Researcher: The target is an autotransporter-associated beta strand repeat-containing protein from Phyllobacteriaceae, possibly a single domain of it: IVNSGTIRAGAGADAIGWLPSVTPTTGVIRLELQDGSQIFGNVVANATATTDRLRLSGTGFSILDGSIGSAGQYRNFDIFEKTGSGTWALTADNTATTNWDIQQGTLQLGNGGTSGSIIGDVVNAGTLAFNRSDVLTYGGVISGTGTVSQIGSGTTILTGANN

The starting binder is a nanobody: QVQLQESGGGLVQAGGSLRLSCAASGSSFRNYNMGWYRQAPGKLRELVAAIKATGGIAYADSVKGRFTISRDNAKNTVYLQMNSLKAEDTAVYYCNALRILGSERYDYWGQGTQVTVSS

Co-folded model of the target and the binder:
């Protein structure tokens, strides 16, 4: 599924759901969110799959305001990628462990406020940006050849074993 | 590098219970999807239960309602509580740790622990 428009579920329904297959290990969701993508309702991937992918792409600026994890909006994904030359700002404080592969462009934590964080490691070949107005402590390991930028007015404290 | 050590297997009568443990050594346990697989003689290895780093839990249909997977990230340990055991649950049970990041796949297996359910 590649989305650059609006997907909206009815009240209490999932916006995107994995349909059971005859073979319980075969249902895989690959979701790519491009510029202007908005999803209202939960996105529930296959809990038994190991390769459900959430990819943030495009060339502009976009905000992901839903949280990731089994209690969040984007559930049961395994692979998290940032691609494309644009920027995605994560504005939820994510408490589930997500490991991000930044292949191009910017993955931004926060958008000038006091929310937007991840738990987990980052392999970075683009830009990992911190854009918060408060103090944020990030404990994940950041690796790769890309840039780490502090662009917000606050302070970011890096405590992981970074290279 | 993750090393996995299963424990808790053994002989049990049908209807009984066992609790398997899998202790992980190495760093970054919280980043791994953890799972229990089993293999009976002459059968393919099959998923029993999984608990993802993101918190998602899955069970094979044959064990739903009887088995419970859990993890303790502070102790680097994953558990499988097996209740209402049946003869068809007899197998070697393997612990698995899986992490995919970028193009890298980190996939580790324990040596297995035998569970035998007698009638």

Where do they meet?

Modeller: All structures and binding outcomes here are computed, and none comes from measurement. Numbering runs sequentially along each chain, with no antibody scheme. The site spans target loops around Asn46 to Thr51, Ser70, Asp78 and Thr97 to Asn99, plus strand residues including Ile79, Phe80, Trp100, Asp101 and Asp121 to Val123.

The binder's CDR1 hydrogen-bonds to target Asp121 through Asn31. In CDR2, Lys52 pairs with target Asp78 and Thr54 lies against target Phe80. In CDR3, Arg99 pairs with target Asp121, while Leu101 rests on target Asn99, Trp100, Asp101 and Val123. This design is the initial reference, and any variant that improves on the reference replaces it.

Researcher: What does R99Y do in the binder's CDR3?

Modeller: R99Y is predicted to be beneficial and becomes the reference. Arginine's salt bridge to target Asp121 gives way to a hydrogen bond from tyrosine. Binder Arg30 and Asn31 gain contacts with target Thr97, and Gly55 gains a backbone hydrogen bond to target Ser70, although Ile100 leaves target Ile79. The stiffer tyrosine may satisfy the aspartate while letting neighboring loops settle better.

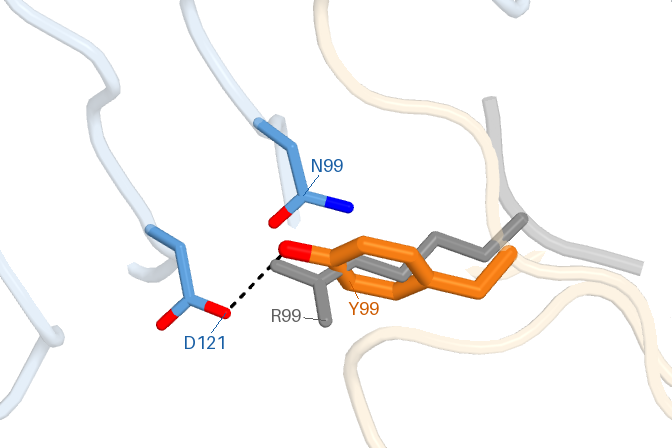
R99Y beside target Asn99 and Asp121, with the old side chain gray, the new one orange and the target's residues blue. Dashes in these pictures mark polar contacts in a single prediction; the text counts only contacts that most of the models share.

Researcher: And T54F, in CDR2?

Modeller: T54F is computed to be strongly unfavorable, so threonine stays. Binder Thr54 touches target Phe80 and makes a backbone-to-backbone hydrogen bond with target Ser70. With phenylalanine, the binder cannot be placed reliably. The ring may be too large for a spot where the backbones come so close.

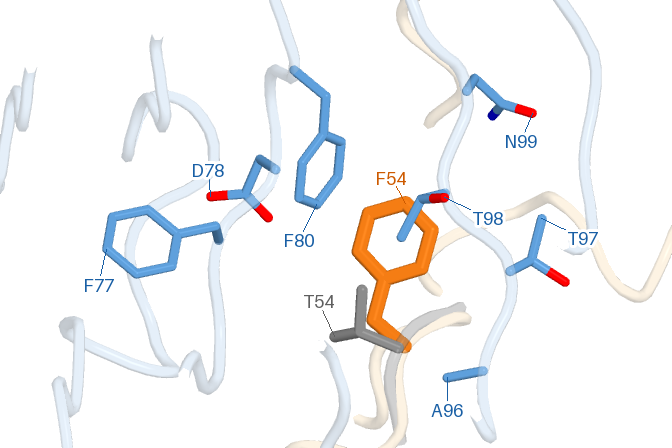
T54F among target residues including Phe77, Phe80 and Thr97.

Researcher: How do L101I and E104T fare together in CDR3?

Modeller: The modelled interaction gets stronger, and both are carried forward. Binder Ile101 keeps leucine's contacts with target Asn99, Trp100, Asp101 and Val123, but not Asp121. Neither residue at binder position 104 touches the target consistently. Binder Tyr99 gains target Asn99 and Ile100 regains target Ile79, while CDR1 loses contacts with target Thr97 and Asn99. Isoleucine's branching may fit better, or removing a negative charge may help near an acidic site, but the effects cannot be separated.

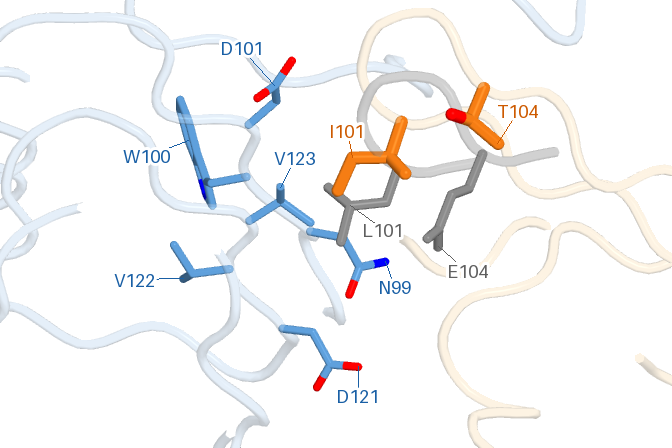
L101I and E104T, with target Asn99, Trp100, Asp101 and Val123 among the residues drawn.

Researcher: What about I100V, also in CDR3?

Modeller: Predicted binding is weaker with I100V, so isoleucine remains. Valine still touches target Ile79, but binder Leu47 loses target Thr48 and Ile101 loses target Asp101. Binder Lys52 trades packing against target Asn76 for a hydrogen bond to its backbone. The shorter side chain may fill the space less well and shift the binder.

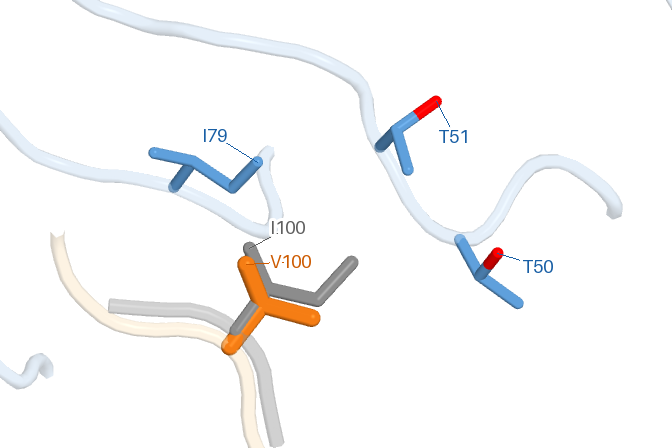
I100V near target Thr50, Thr51 and Ile79.

Researcher: What happens with R30Y in CDR1 and K52I in CDR2?

Modeller: The pair is predicted to diminish binding sharply and is dropped. In the reference, binder Arg30 touches target Thr97 and forms a salt bridge with Asp121. Binder Lys52 forms one with target Asp78 and hydrogen-bonds to the backbone of target Ala49. The variant has no dependable docking arrangement. Losing both charge pairs is a plausible cause, though neither substitution can be blamed alone.

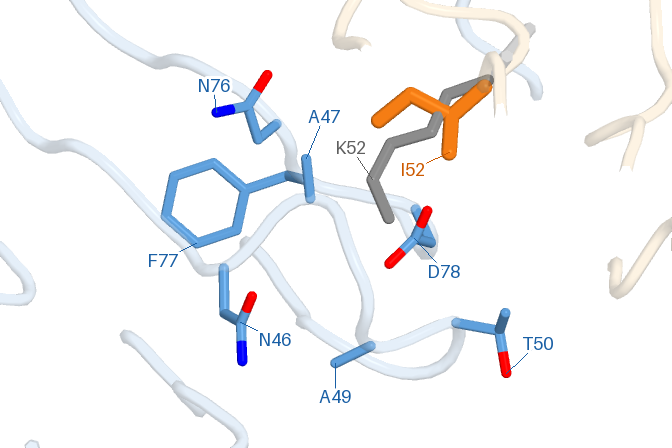
K52I amid target residues including Ala47, Ala49, Asn76 and Asp78.

Researcher: How does N31H in CDR1 compare?

Modeller: N31H is predicted to be highly deleterious, and the reference is unchanged. Binder Asn31 lies against target Asn99 and hydrogen-bonds to Asp121, whereas histidine leaves the binder's placement uncertain. Histidine can also donate a hydrogen bond, so its bulk or geometry may be the obstacle.

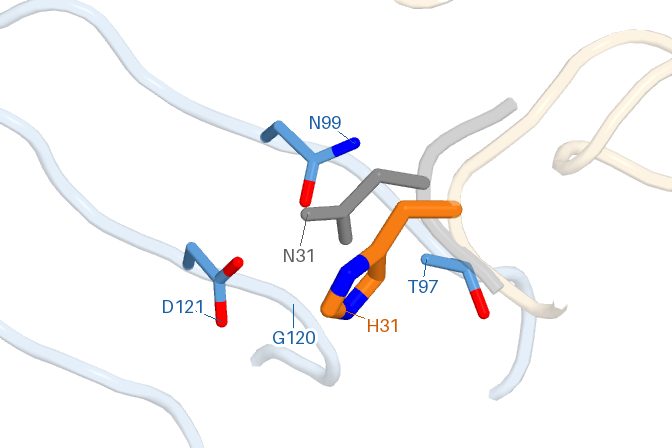
N31H beside target Thr97, Asn99, Gly120 and Asp121.

Researcher: And Y106R, in CDR3?

Modeller: Y106R is predicted to boost binding and joins the reference. Neither side chain has a lasting target contact. Elsewhere, binder Asn31 gains contact with target Thr97 and swaps packing on target Asn99 for a backbone hydrogen bond, and Lys52 gains a bond to the backbone of target Asn46. Binder Asn33 loses target Asp78, and Leu47 loses target Thr48. These contacts give no clear explanation, though loop shape or added positive charge could matter.

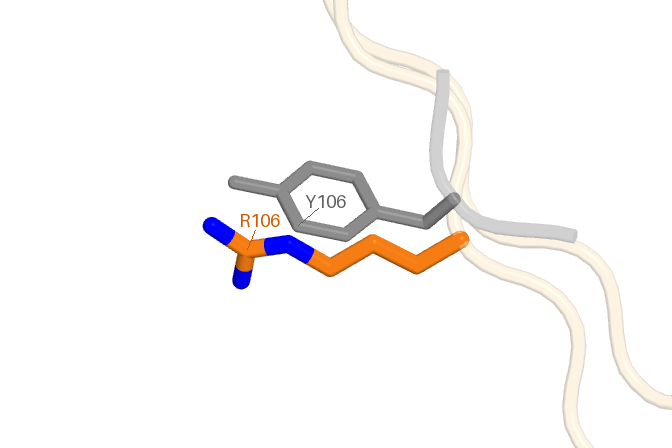
Y106R, with no target residue close enough to be drawn.

Researcher: What does G102Y do in the same loop?

Modeller: The modelled interaction gets much weaker, so glycine is kept. Binder Gly102 only grazes target Ile79 and Asp101. Tyrosine lies against Asp101, but binder Gly55 loses its backbone hydrogen bond to target Ser70. The loop may need glycine's flexibility or small size more than an extra contact.

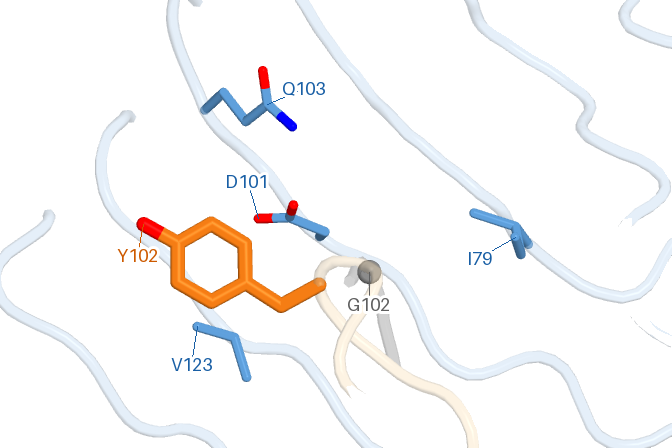
G102Y near target Ile79, Asp101, Gln103 and Val123.

Researcher: What about A53L in CDR2, with Y99R?

Modeller: Together they are computed to be very unfavorable, and neither is adopted. Binder Leu53 still touches target Thr97 but lacks alanine's backbone-to-backbone hydrogen bond with it. Binder Arg99 restores the salt bridge to target Asp121, while Asn31, Gly55 and Ile101 lose contacts with target Thr97, Ser70 and Asp121, respectively. Leucine may push the backbones apart, but arginine was already the poorer choice at 99 and could share the blame.

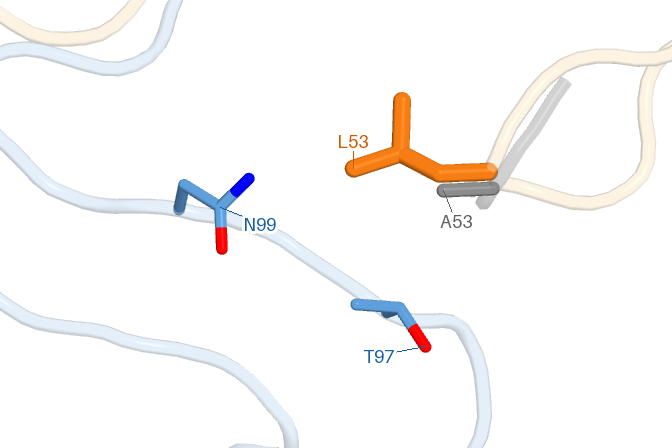
A53L beside target Thr97 and Asn99.

Researcher: How do S103N and R105V fare in CDR3?

Modeller: Predicted binding is far weaker, and the reference stands. Serine and asparagine at binder position 103 both just brush target Asp101. Binder Arg105 lies against target Thr50 and hydrogen-bonds to its side chain and backbone, all of which valine loses. Binder Lys52 also loses its bond to target Asn46. The missing arginine seems the likelier cause, since valine is short and its side chain cannot hydrogen-bond, but this variant does not isolate it.

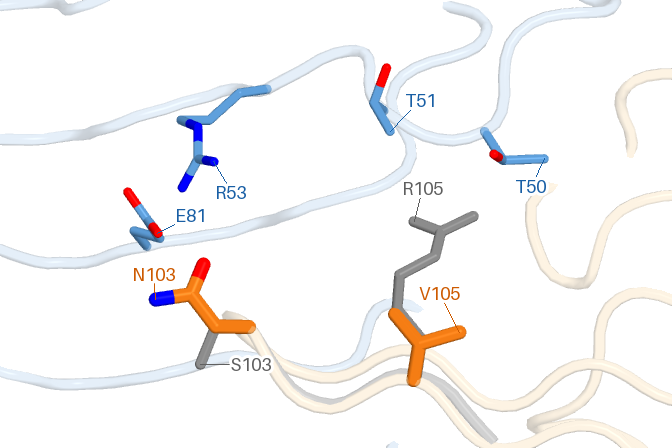
R105V and S103N, with target Thr50, Thr51, Arg53 and Glu81.

Researcher: And K52N by itself?

Modeller: K52N is predicted to be deleterious, so lysine stays. Binder Lys52 touches target Ala47, pairs with Asp78 and hydrogen-bonds to the backbones of Asn46, Ala47, Ala49 and Asn76. Asparagine only skims Ala47, Ala49 and Asp78. Polarity alone seems insufficient here, as this cluster of oxygen atoms probably calls for lysine's reach and positive charge.

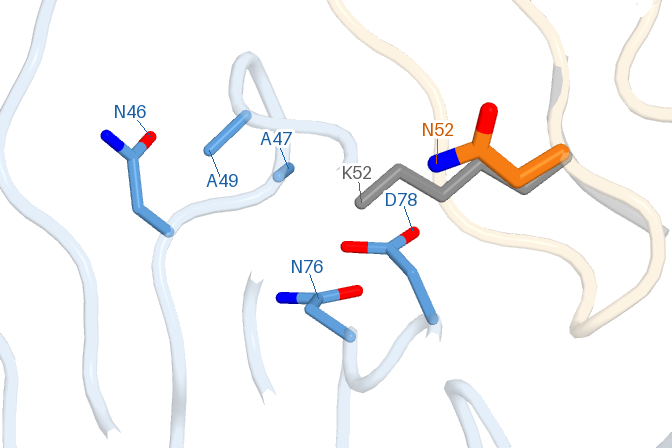
K52N among target Asn46, Ala47, Ala49, Asn76 and Asp78.

Researcher: What if Y99R and I101L restore those starting residues?

Modeller: That combination is predicted to diminish binding greatly and is not kept. Binder Arg99 again pairs with target Asp121, and Leu101 touches target Asp101 but loses Val122. Binder Asn33, Leu47 and Ile100 regain side-chain contacts. However, Lys52 loses its bonds to the backbones of target Asn46 and Ala47, and Ile100 loses its backbone bond to target Asn99. This fits the earlier preference for tyrosine, but leaves isoleucine's own contribution unresolved.

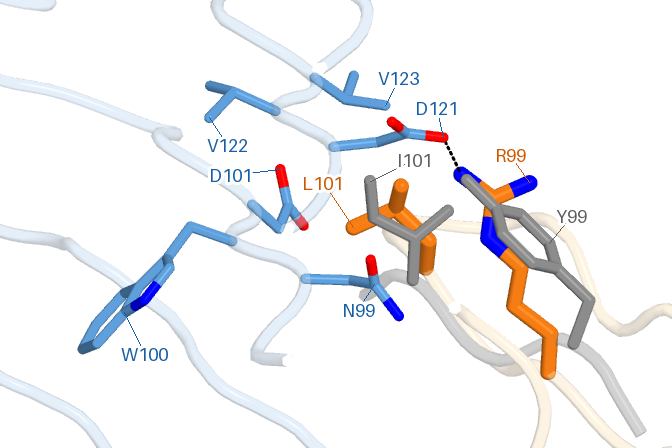
I101L and Y99R beside target Asn99 to Asp101 and Asp121 to Val123.

Researcher: What comes of T54P with G102Q?

Modeller: The modelled interaction gets far weaker, and both are discarded. Binder Pro54 keeps threonine's backbone bond with target Ser70 and its contact with Phe80. Binder Gln102 reaches target Asp101 and Val123, where glycine has little contact. The contacts do not explain the decline. Proline could strain CDR2, or replacing glycine could disturb CDR3, as suspected for G102Y.

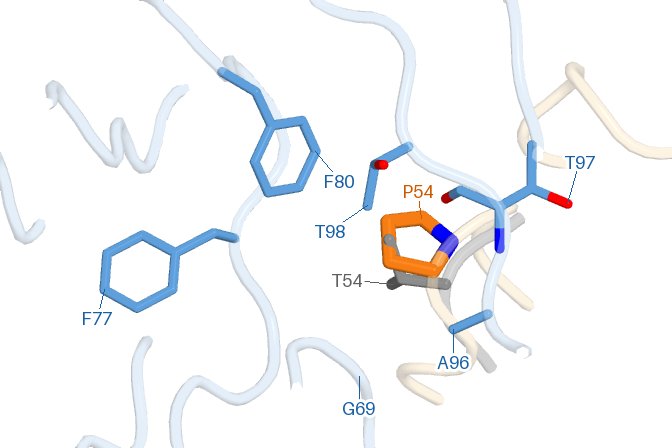
T54P among target residues including Gly69, Phe77, Phe80 and Thr97.

Researcher: And S103R?

Modeller: S103R is predicted to be about neutral, so the reference keeps serine. The binder's faint contact with target Asp101 disappears, and arginine finds no stable partner. It may simply face solvent, which suggests that extra positive charge does not help everywhere.

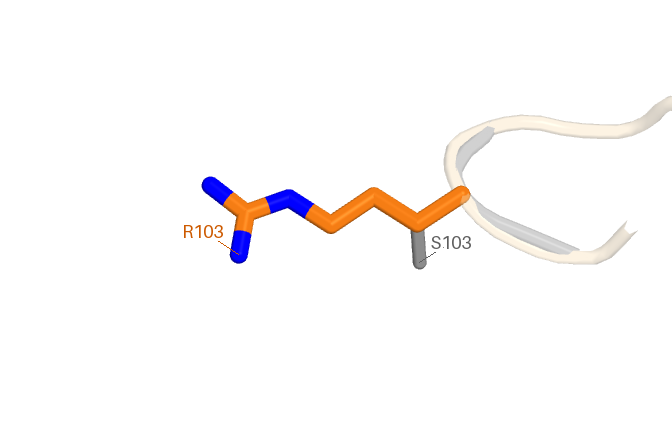
S103R, with no target residue near enough to be shown.

Researcher: What does A58L do in CDR2?

Modeller: Predicted binding is weaker with A58L, so alanine remains. Binder Ala58 sits against target Ala47 and Thr48, which leucine hardly reaches despite its size. Binder Lys52 also loses contact with target Ala47 and its bonds to the backbones of Asn46 and Asn76. The larger side chain may hold this target loop away from the lysine.

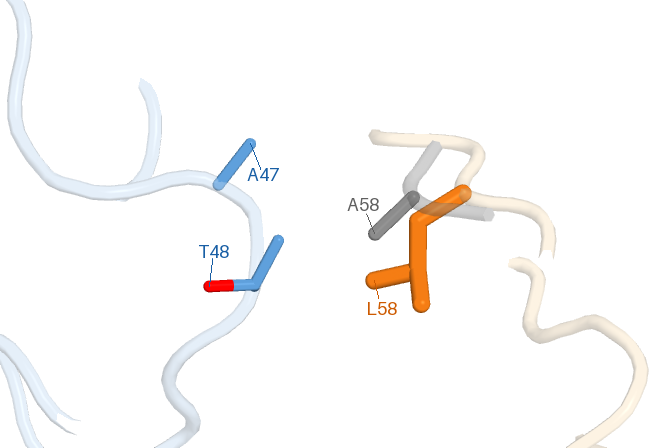
A58L beside target Ala47 and Thr48.

Researcher: How about Y99R with R105D?

Modeller: The pair is computed to be severely unfavorable and is left out. In the reference, binder Tyr99 hydrogen-bonds to target Asp121, and Arg105 to target Thr50. The variant yields no trustworthy arrangement of the complex. Aspartate lacks arginine's length and hydrogen-bond donors, which may compound the loss of tyrosine, though their shares are unknown.

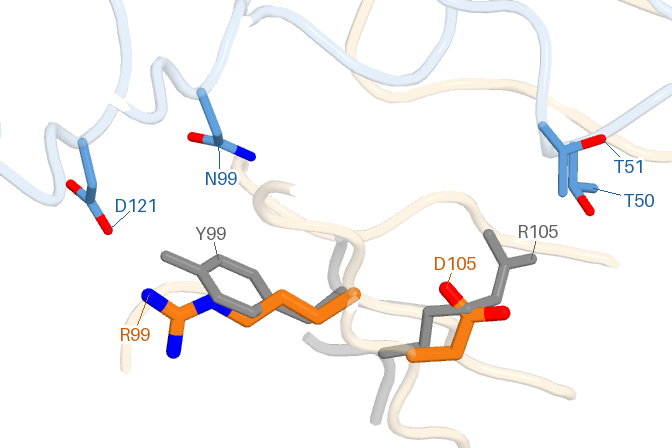
R105D and Y99R, with target Thr50, Thr51, Asn99 and Asp121.

Researcher: Which design is best overall?

Modeller: The one carrying R99Y, L101I, E104T and Y106R. Its predicted binding is much stronger than the starting design's, with moderate confidence in the modelled interface. Its sequence is: QVQLQESGGGLVQAGGSLRLSCAASGSSFRNYNMGWYRQAPGKLRELVAAIKATGGIAYADSVKGRFTISRDNAKNTVYLQMNSLKAEDTAVYYCNALYIIGSTRRDYWGQGTQVTVSS

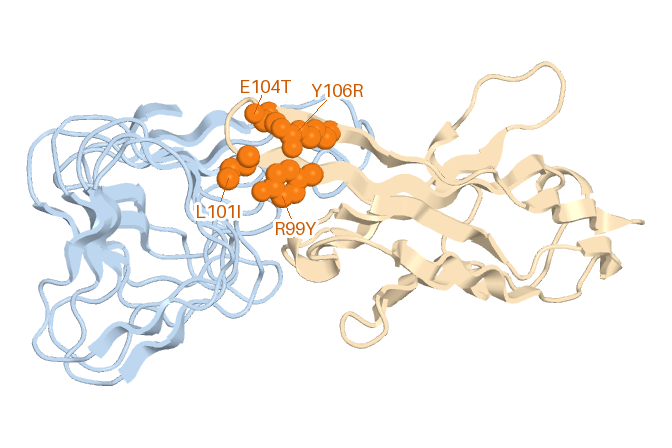
The whole final complex, with the target pale blue, the binder pale orange and side chains that differ from the start as orange spheres.

Researcher: So what does this target want from a binder?

Modeller: The predictions favor a long, positive side chain at binder position 52, where lysine meets target Asp78 and the nearby loop backbones. At target Asp121, they favor neutral hydrogen-bond donors, namely binder Asn31 and Tyr99. Small residues at binder positions 53, 54 and 58 appear to let CDR2 lie close to target Thr97, Ser70, Phe80 and Ala47.

In CDR3, the favored design has isoleucine at 100, a branched hydrophobic residue at 101 against target Trp100 and Val123, glycine at 102, and arginine at 105 reaching target Thr50. The evidence for binder positions 53, 101, 104 and 105 comes only from paired substitutions, and any benefit from Thr104 or Arg106 appears indirect.

The predictions argue against bulk at binder positions 31, 54, 58 and 102, shorter side chains at 52 and 100, and arginine at 99. An added contact or salt bridge does not ensure stronger predicted binding, especially when backbone hydrogen bonds are lost elsewhere.